The surface this minibinder covered on LptC, the periplasmic protein of the LPS export ABC transporter from a Gemmatimonadota bacterium, consisted of an exposed strand edge and a largely hydrophobic patch beside it. Every effect described here rests on how a prediction rated the interface, so structures and outcomes alike were computed rather than measured.

Target sequence: MRPRTRVAPLVAALLGVLTACEQGSEPAAGPTDADGIQADQVVYGARQNMTTEGIRDAILDADSLFMWADSSHVYIEGLRLTVFSENGTREATITALRGRLSEANSELIATGDVVLTIAEGNREVRSEEIRFAPDTDRIWTDSAVVMTSGDCTVRGTRMQADMSFEDVRIWGTSGQECSSS

Starting binder, 93 residues: MRRIPLPADPSRYPGWLIVYLDPDDVLVVFHYRDDEGRVRVAGIGVAPREAVESDDETLEEVARPVQEFAPDERLVSQAIRFAAFLSSFPRRR

Predicted structure:
């Protein structure tokens, strides 16, 4: 057993790690420069866990978070959102290249190669933009959407659903295409 | 920088935010909503990155006072602000 290296050497090791992983000045590779936007606050790599009464509601993962001092929005690069049911099982996942979270209306706007995977029915929804408003139990897009369910595909120009996907509506569709007869 | 203690009772802190410091360590901001819906910080610690793979009880068990790691105070302040903002969303119906 060798437990004594846990206190003082740990502090020294952390100081060594800090000098190896420079930070004071910005990591520079930040998406802020790529978009021409300078954020007041930037963090790289984050995971937010949200629970209610001991049950996990959701986990949000982000490759980068950007915030401005006077903004009620957070911009997200590399968005991954996992939503859990009331019994704690994974219900859905959302991935997108970018996200914008608004506190004013509690709305998440996912953009860029958006993929929504729903465990029930093994369903998947793809679009360039999907909006989420949990406070009003609403998911929607006014962009082109492709939904697959098993061997069937539905394409449309607009979609609306509730957060449990019990009521899904797709507009502008030419019908459902299935591989089985 | 004022010392912020580690949380004593994890059942009182229904949320946490992890901010990645480096390959080995993460900053953890434990938070909750008060009766008026405001996000309050319950504690801040530093934990091994590998603990992110475990459930919430493991994070509270391995997190150490942030002062032992002397992280950049600006990063700590940023993490607290992000935790407050992100905790307002998503909300269930």
């Amino acid at each position: 057993m060798r437990p004594r290296t846990r206190v003082a050497p740990l502090v020294a090791a952390l100081l060594g790690v800090l000098t190896a992983c420079e930070q004071g000045s910005e990591p520079a590779a930040g998406p802020t420069d790529a978009d021409g936007i300078q954020a007041d606050q930037v963090v790289y790599g984050a995971r937010q866990n949200m629970t209610t009464e001991g049950i996990r509601d959701a986990i949000l993962d982000a490759d980068s978070l950007f915030m401005w001092a006077d903004s009620s929005h957070v911009y997200i690069e590399g968005l991954r959102l996992t939503v859990f049911s009331e019994n704690g099982t994974r219900e859905a996942t959302i991935t997108a290249l970018r996200g914008r979270l608004s506190e004013a209306n509690s709305e998440l706007i996912a953009t860029g190669d958006v993929v929504l995977t729903i465990a029930e029915g093994n369903r998947e929804v793809r679009s360039e933009e999907i909006r989420f408003a949990p406070d009003t139990d609403r998911i929607w897009t006014d962009s082109a959407v492709v939904m697959t369910s098993g061997d069937c595909t539905v394409r449309g120009t607009r979609m609306q659903a509730d957060m449990s996907f019990e009521d899904v509506r797709i507009w502008g569709t030419s019908g459902q295409e299935c591989s089985s007869s | 920088m004022r010392r912020i203690p580690l949380p004593a009772d994890p059942s009182r802190y229904p949320g946490w935010l992890i901010v990645y410091l480096d390959p080995d360590d993460v900053l953890v901001v434990f938070h909750y909503r008060d009766d008026e819906g405001r996000v309050r910080v319950a504690g801040i610690g530093v934990a091994p990155r590998e603990a992110v793979e475990s459930d919430d009880e493991t994070l509270e068990e391995v997190a150490r006072p942030v002062q032992e790691f002397a992280p950049d105070e600006r990063l700590v302040s940023q993490a607290i602000r992000f935790a407050a903002f992100l905790s307002s969303f998503p909300r269930r119906r």

The binder's first strand paired with target G45, R47 and N49 through backbone hydrogen bonds. Its second helix and the following loop laid F82, F85 and F89 across the patch. Each variant was made from, and compared with, the best sequence so far, which I call the working design. All substitutions were in the binder.

The first variant combined L17→Y, F69→Y and F89→V. L17 had rested on target Q48, F69 had no steady partner, and F89 had covered target L101, E107, L108 and P134. It scored below the start and was dropped. Y17 kept its contact, but V89 reached only target P134 and M163, and the binder shifted. Valine was probably too short to span the same surface.

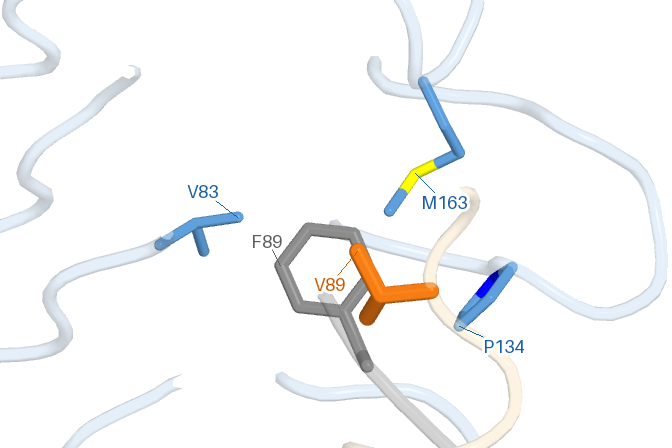
F89→V near target V83, P134 and M163, with the old binder overlaid on the new pose, the old side chain gray, the new one orange and target residues blue. Dashes in these pictures mark polar contacts in a single prediction; only those that persist from model to model count as bonds in the text.

Next came R3→P, P14→L and I18→L. R3 had no lasting contact, while P14 and I18 hydrogen-bonded through their backbones to target T51 and R47, respectively. This variant came out far ahead in the prediction and became the working design. L14 now paired backbone to backbone with target T51, and L18 added packing against target R47. Unlike proline, leucine has a backbone NH to donate, so better strand pairing was a plausible contributor.

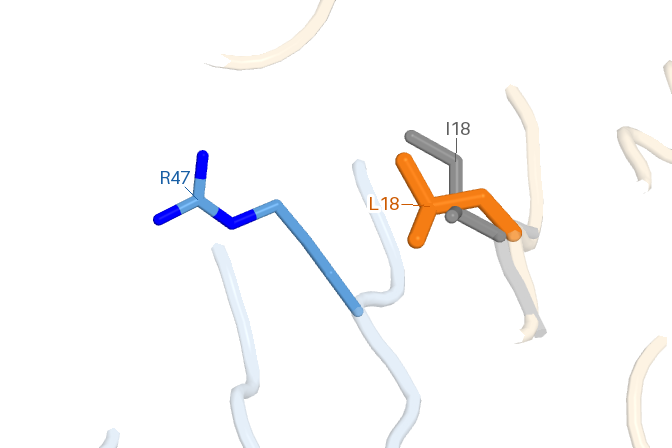
I18→L beside target R47.

L14→H and V19→L changed the residue paired with target T51 and the one resting on target V43. The modelled interaction got weaker. Both contacts survived, but the binder shifted, and its R81 and F82 left target Q41. The longer side chain at 19 may have displaced the helix, though the histidine could also have mattered.

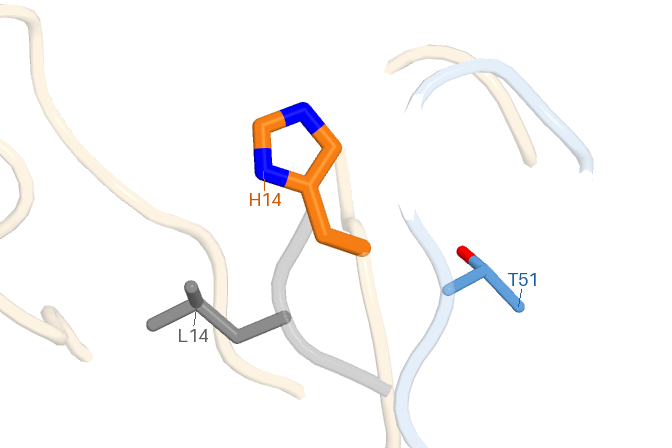
L14→H beside target T51.

Y20→R removed a tyrosine paired with target G45, and F89→L a ring lying on target L101, S106, E107 and P134. The prediction was essentially unchanged, so neither was kept. R20 paired with target Y44 instead, while L89 held target L101 and S106. Leucine seemed to supply enough hydrophobic bulk, unless the two changes offset each other.

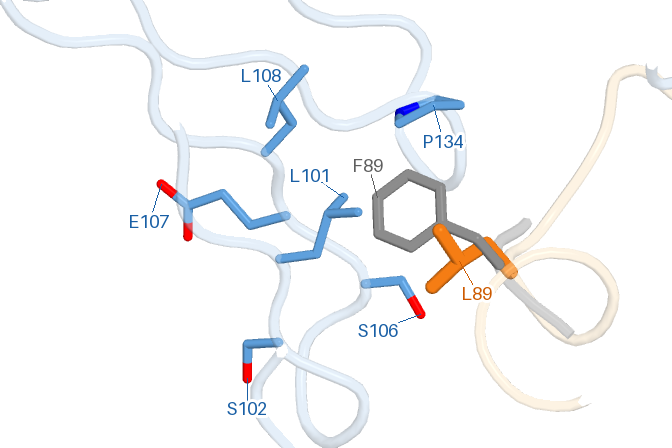
F89→L among target L101, S102, S106, E107, L108 and P134.

F89→L was also combined with P90→Q, where the proline had touched target S106 and D135. This variant scored about level with the working design, which stayed in place. L89 again held target L101 and S106, and Q90 moved to target M50 and the backbone of T51. That added to the case that position 89 did not need an aromatic ring.

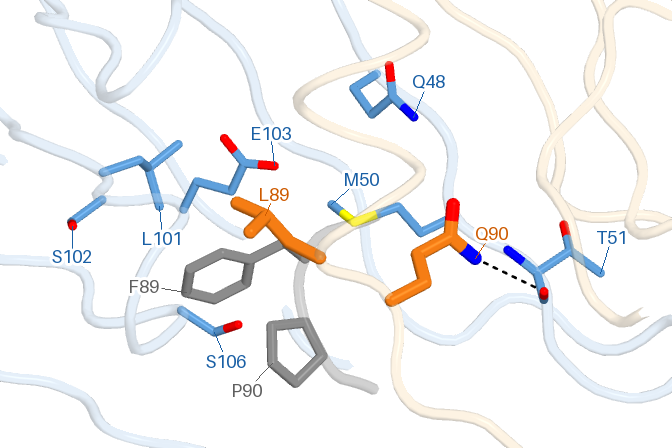
F89→L and P90→Q with target Q48, M50, T51, L101, S102, E103 and S106.

Another variant carried V19→A, F82→A and F89→A. V19 had touched target V43, F89 the area around target L101, and F82 a broad site formed by target Q41, V42, V43, L65, F66, M67 and V74. It was predicted to bind far worse. No reliable arrangement of the complex emerged, presumably because so much hydrophobic surface had gone at once.

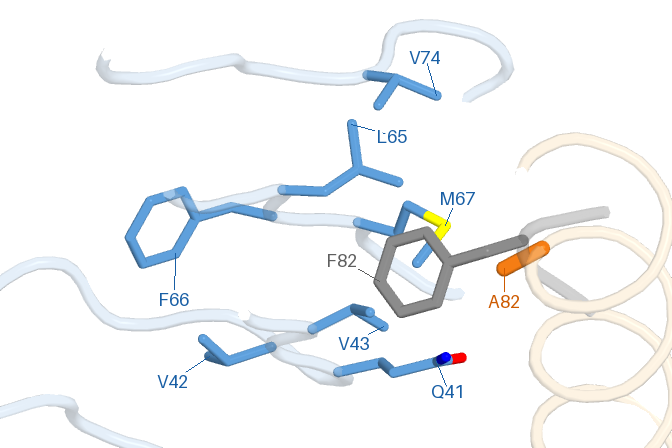
F82→A with target Q41, V42, V43, L65, F66, M67 and V74.

R81→L and F85→L both lay in the second helix. R81 had hydrogen-bonded to target Q41 and the backbone of A69, and F85 had covered target M67, S72, H73, V74, L101 and S102. The pair underperformed badly in silico. In a shifted pose, L81 touched only target M67, and L85 met target M67, V74 and E103. A leucine side chain cannot hydrogen-bond and covers less than a phenyl ring, so either loss could have contributed.

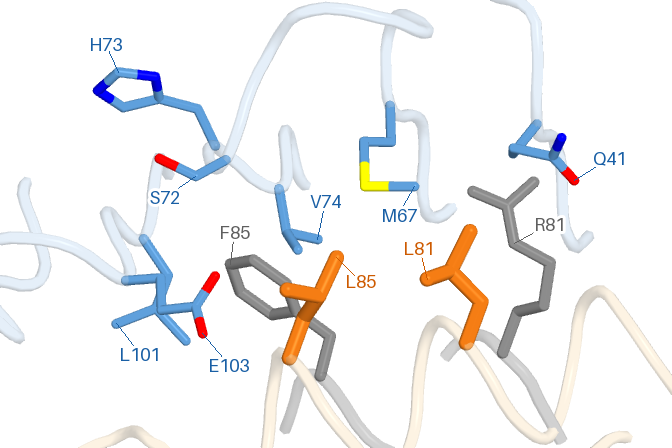
R81→L and F85→L with target Q41, M67, S72, H73, V74, L101 and E103.

F85→L was then joined by L17→V and R91→K, at residues that had touched target Q48 and M50, respectively. The variant scored far below the working design, and the binder could not be placed with confidence. A second loss involving L85 cast suspicion on it without isolating it.

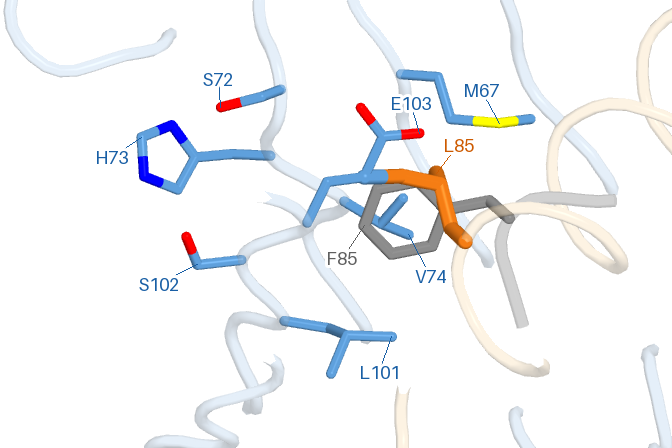
F85→L with target M67, S72, H73, V74, L101, S102 and E103.

F85→I and R91→N again replaced the ring over target M67 and V74 and the arginine on target M50. Predicted binding held about steady, and the working design was retained. I85 contacted target M67, S72, V74 and E103, while N91 only grazed target P134. Position 85 could evidently do without a ring here, perhaps helped by a new salt bridge from binder D56 to target R47.

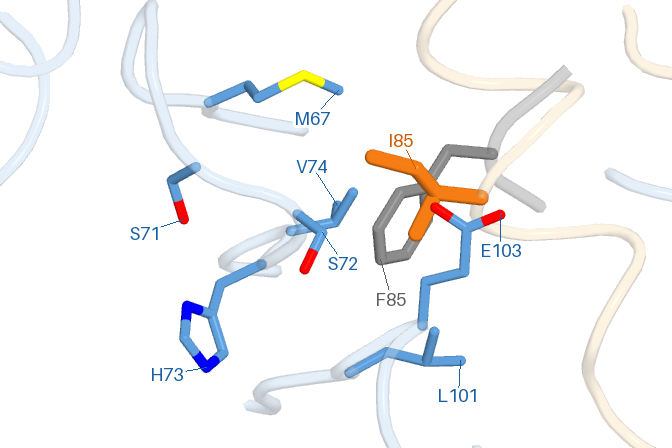
F85→I with target M67, S71, S72, H73, V74, L101 and E103.

Y13→R and R92→A altered two loops. Y13 had made a backbone hydrogen bond to target T51, while R92 formed a salt bridge with target E91 and both packed against and hydrogen-bonded to target M163. The modelled interaction became much weaker, with no dependable pose. Losing the tail's anchor was one possible cause, and losing the tyrosine just before the pairing strand was another.

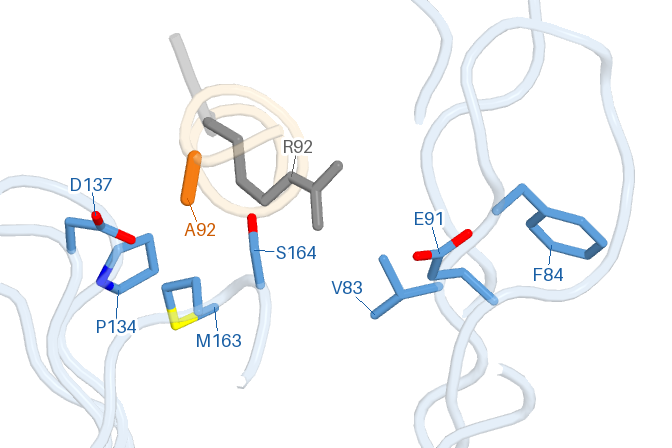
R92→A with target V83, F84, E91, P134, D137, M163 and S164.

D9→P and Y20→P followed. D9 had no steady partner, and Y20 had paired with and packed against target G45. This variant outperformed the working design in silico and replaced it. P9 made no steady contact, and P20 still touched target G45 but lost the backbone hydrogen bond. The contacts did not explain the gain, although either proline might have stiffened the binder in a useful shape.

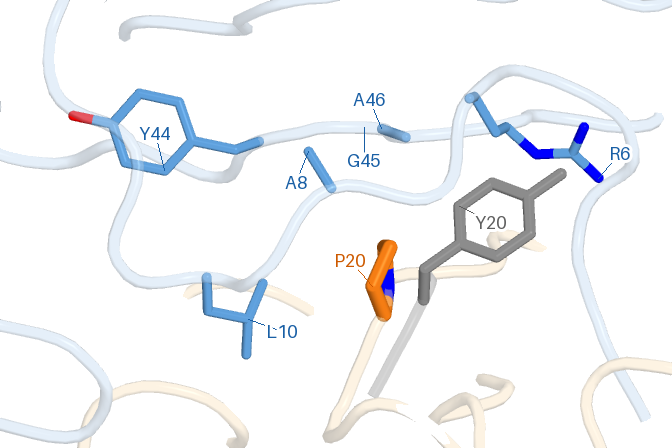
Y20→P with target R6, A8, L10, Y44, G45 and A46.

R49→Q changed a residue outside the interface, and F85→Y added a hydroxyl to the ring on target M67, S72, H73, V74 and L101. The variant came out behind in the prediction. Y85 kept only target M67 and V74, suggesting that the polar tip fitted poorly there.

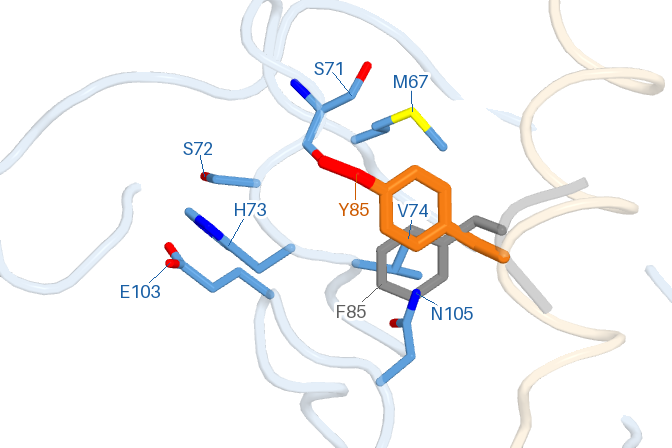
F85→Y with target M67, S71, S72, H73, V74, E103 and N105.

V19→I enlarged the residue on target V43, alongside P48→K in the third strand, where there was no steady target contact. Predicted binding was far worse. I19 still touched target V43, but the binder adopted a different pose. Crowding at 19 or an effect of K48 on the binder's fold could have been responsible.

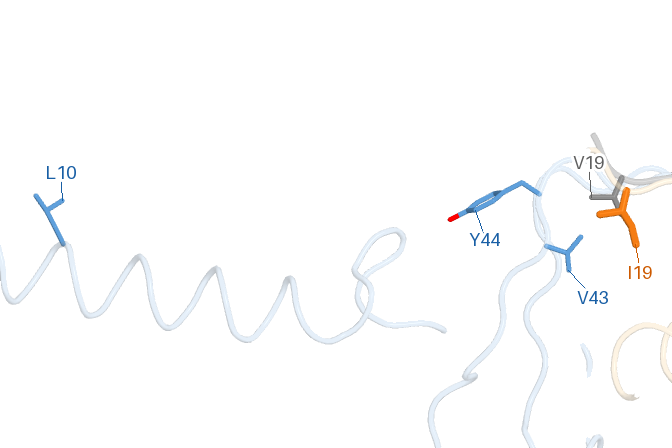
V19→I with target L10, V43 and Y44.

A51→V, at a first-helix position without a target partner, came with F82→L in the broad site around target V43 and L65. This scored below the working design. L82 retained only target V43, L65 and M67, the pose shifted, and binder Q78 and R81 lost hydrogen bonds to the target backbone. The ring had probably helped seat the whole helix.

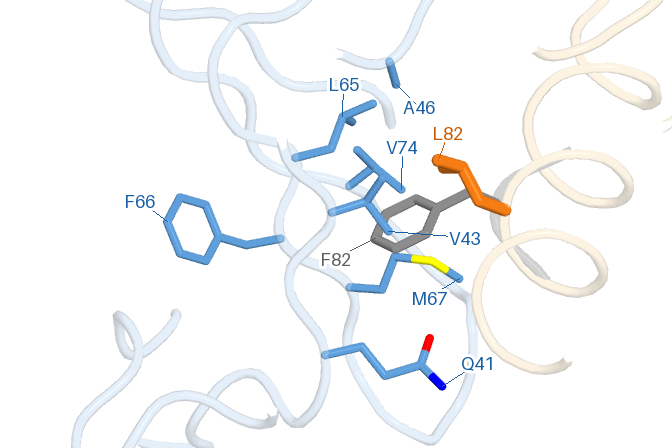
F82→L with target Q41, V43, A46, L65, F66, M67 and V74.

D72→F and F89→T replaced a loop residue with no regular contact and the ring on target L101, S106, E107 and P134. The variant fell far behind in the prediction. The binder docked differently, with T89 touching only target P134 and F72 finding no partner. Like valine, threonine was likely too small, and it is more polar as well.

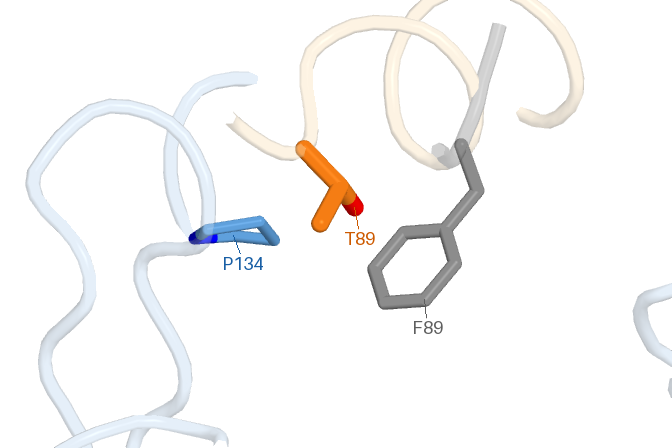
F89→T near target P134, with the old binder overlaid on the new pose.

R74→E and R93→K changed an arginine bonded to the backbone of target D40 and another that brushed target P134 and D135. The modelled interaction weakened sharply. E74 had no steady contact, K93 skimmed target P134, and the binder shifted. The charge reversal was the likelier cause, since glutamate cannot donate that hydrogen bond and could be repelled by the target's aspartate.

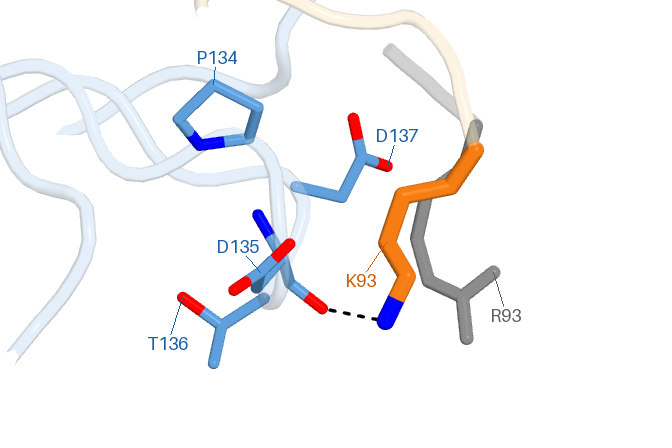
R93→K with target P134, D135, T136 and D137.

S11→N and L18→W were tried together. S11 had lightly touched target E53 and G54, and L18 had paired with and packed against target R47. They underperformed by a wide margin in silico. N11 grazed target E53 and W18 kept both interactions, yet the pose shifted and binder Q78 lost its bond to target V42. The bulky indole may have disturbed the fit.

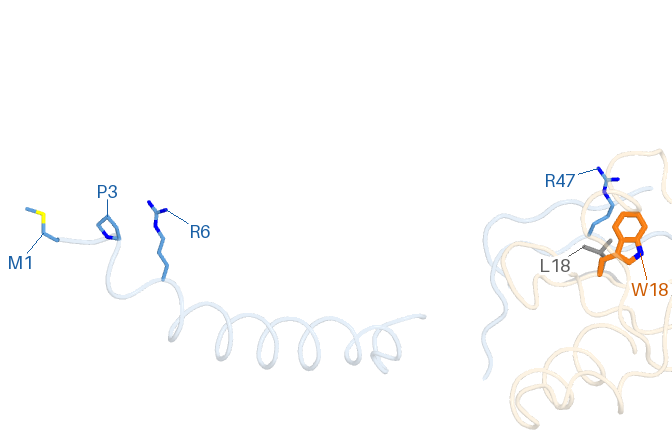
L18→W with target M1, P3, R6 and R47.

L18→A shortened that same partner of target R47, while L59→P changed a loop residue with no steady contact. This variant was predicted to bind better and became the working design. A18 gave up the packing but kept the backbone bond, binder V19 gained target A46, and binder H31 hydrogen-bonded to target Q48. A small side chain may have let the strand settle, or the proline may have steadied its loop.

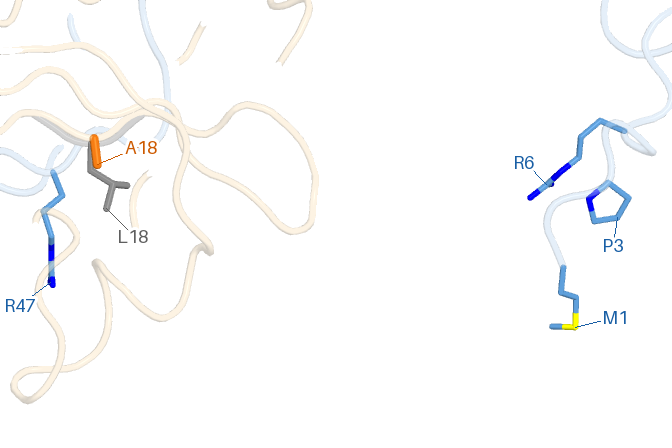
L18→A with target M1, P3, R6 and R47.

That design was the best overall and scored far above the start, from which it differed by R3→P, D9→P, P14→L, I18→A, Y20→P and L59→P.

Final binder: MRPIPLPAPPSRYLGWLAVPLDPDDVLVVFHYRDDEGRVRVAGIGVAPREAVESDDETPEEVARPVQEFAPDERLVSQAIRFAAFLSSFPRRR

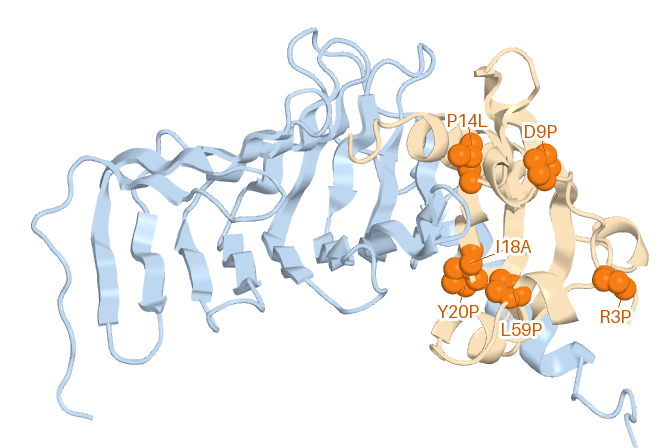
The final complex, with the target pale blue, the binder pale orange and side chains that differ from the start as orange spheres.

Because substitutions always came in groups, the preferences at individual positions remained inferences. Along the strand edge, the predictions favored backbone pairing from binder positions 14, 16 and 18 to target T51, N49 and R47. Leucine suited 14, alanine sufficed at 18, and every variant replacing V19 lost ground. Each improvement also brought a proline into a loop position without steady target contact.

On the patch, the predictions favored phenylalanine at binder 82, phenylalanine or isoleucine at 85, and phenylalanine or leucine at 89, with binder R74, Q78 and R81 available for hydrogen bonds at the rim and R92 retained in the tail. They argued against tryptophan at 18, an acid at 74, smaller residues at 82, leucine or tyrosine at 85, and short side chains at 89.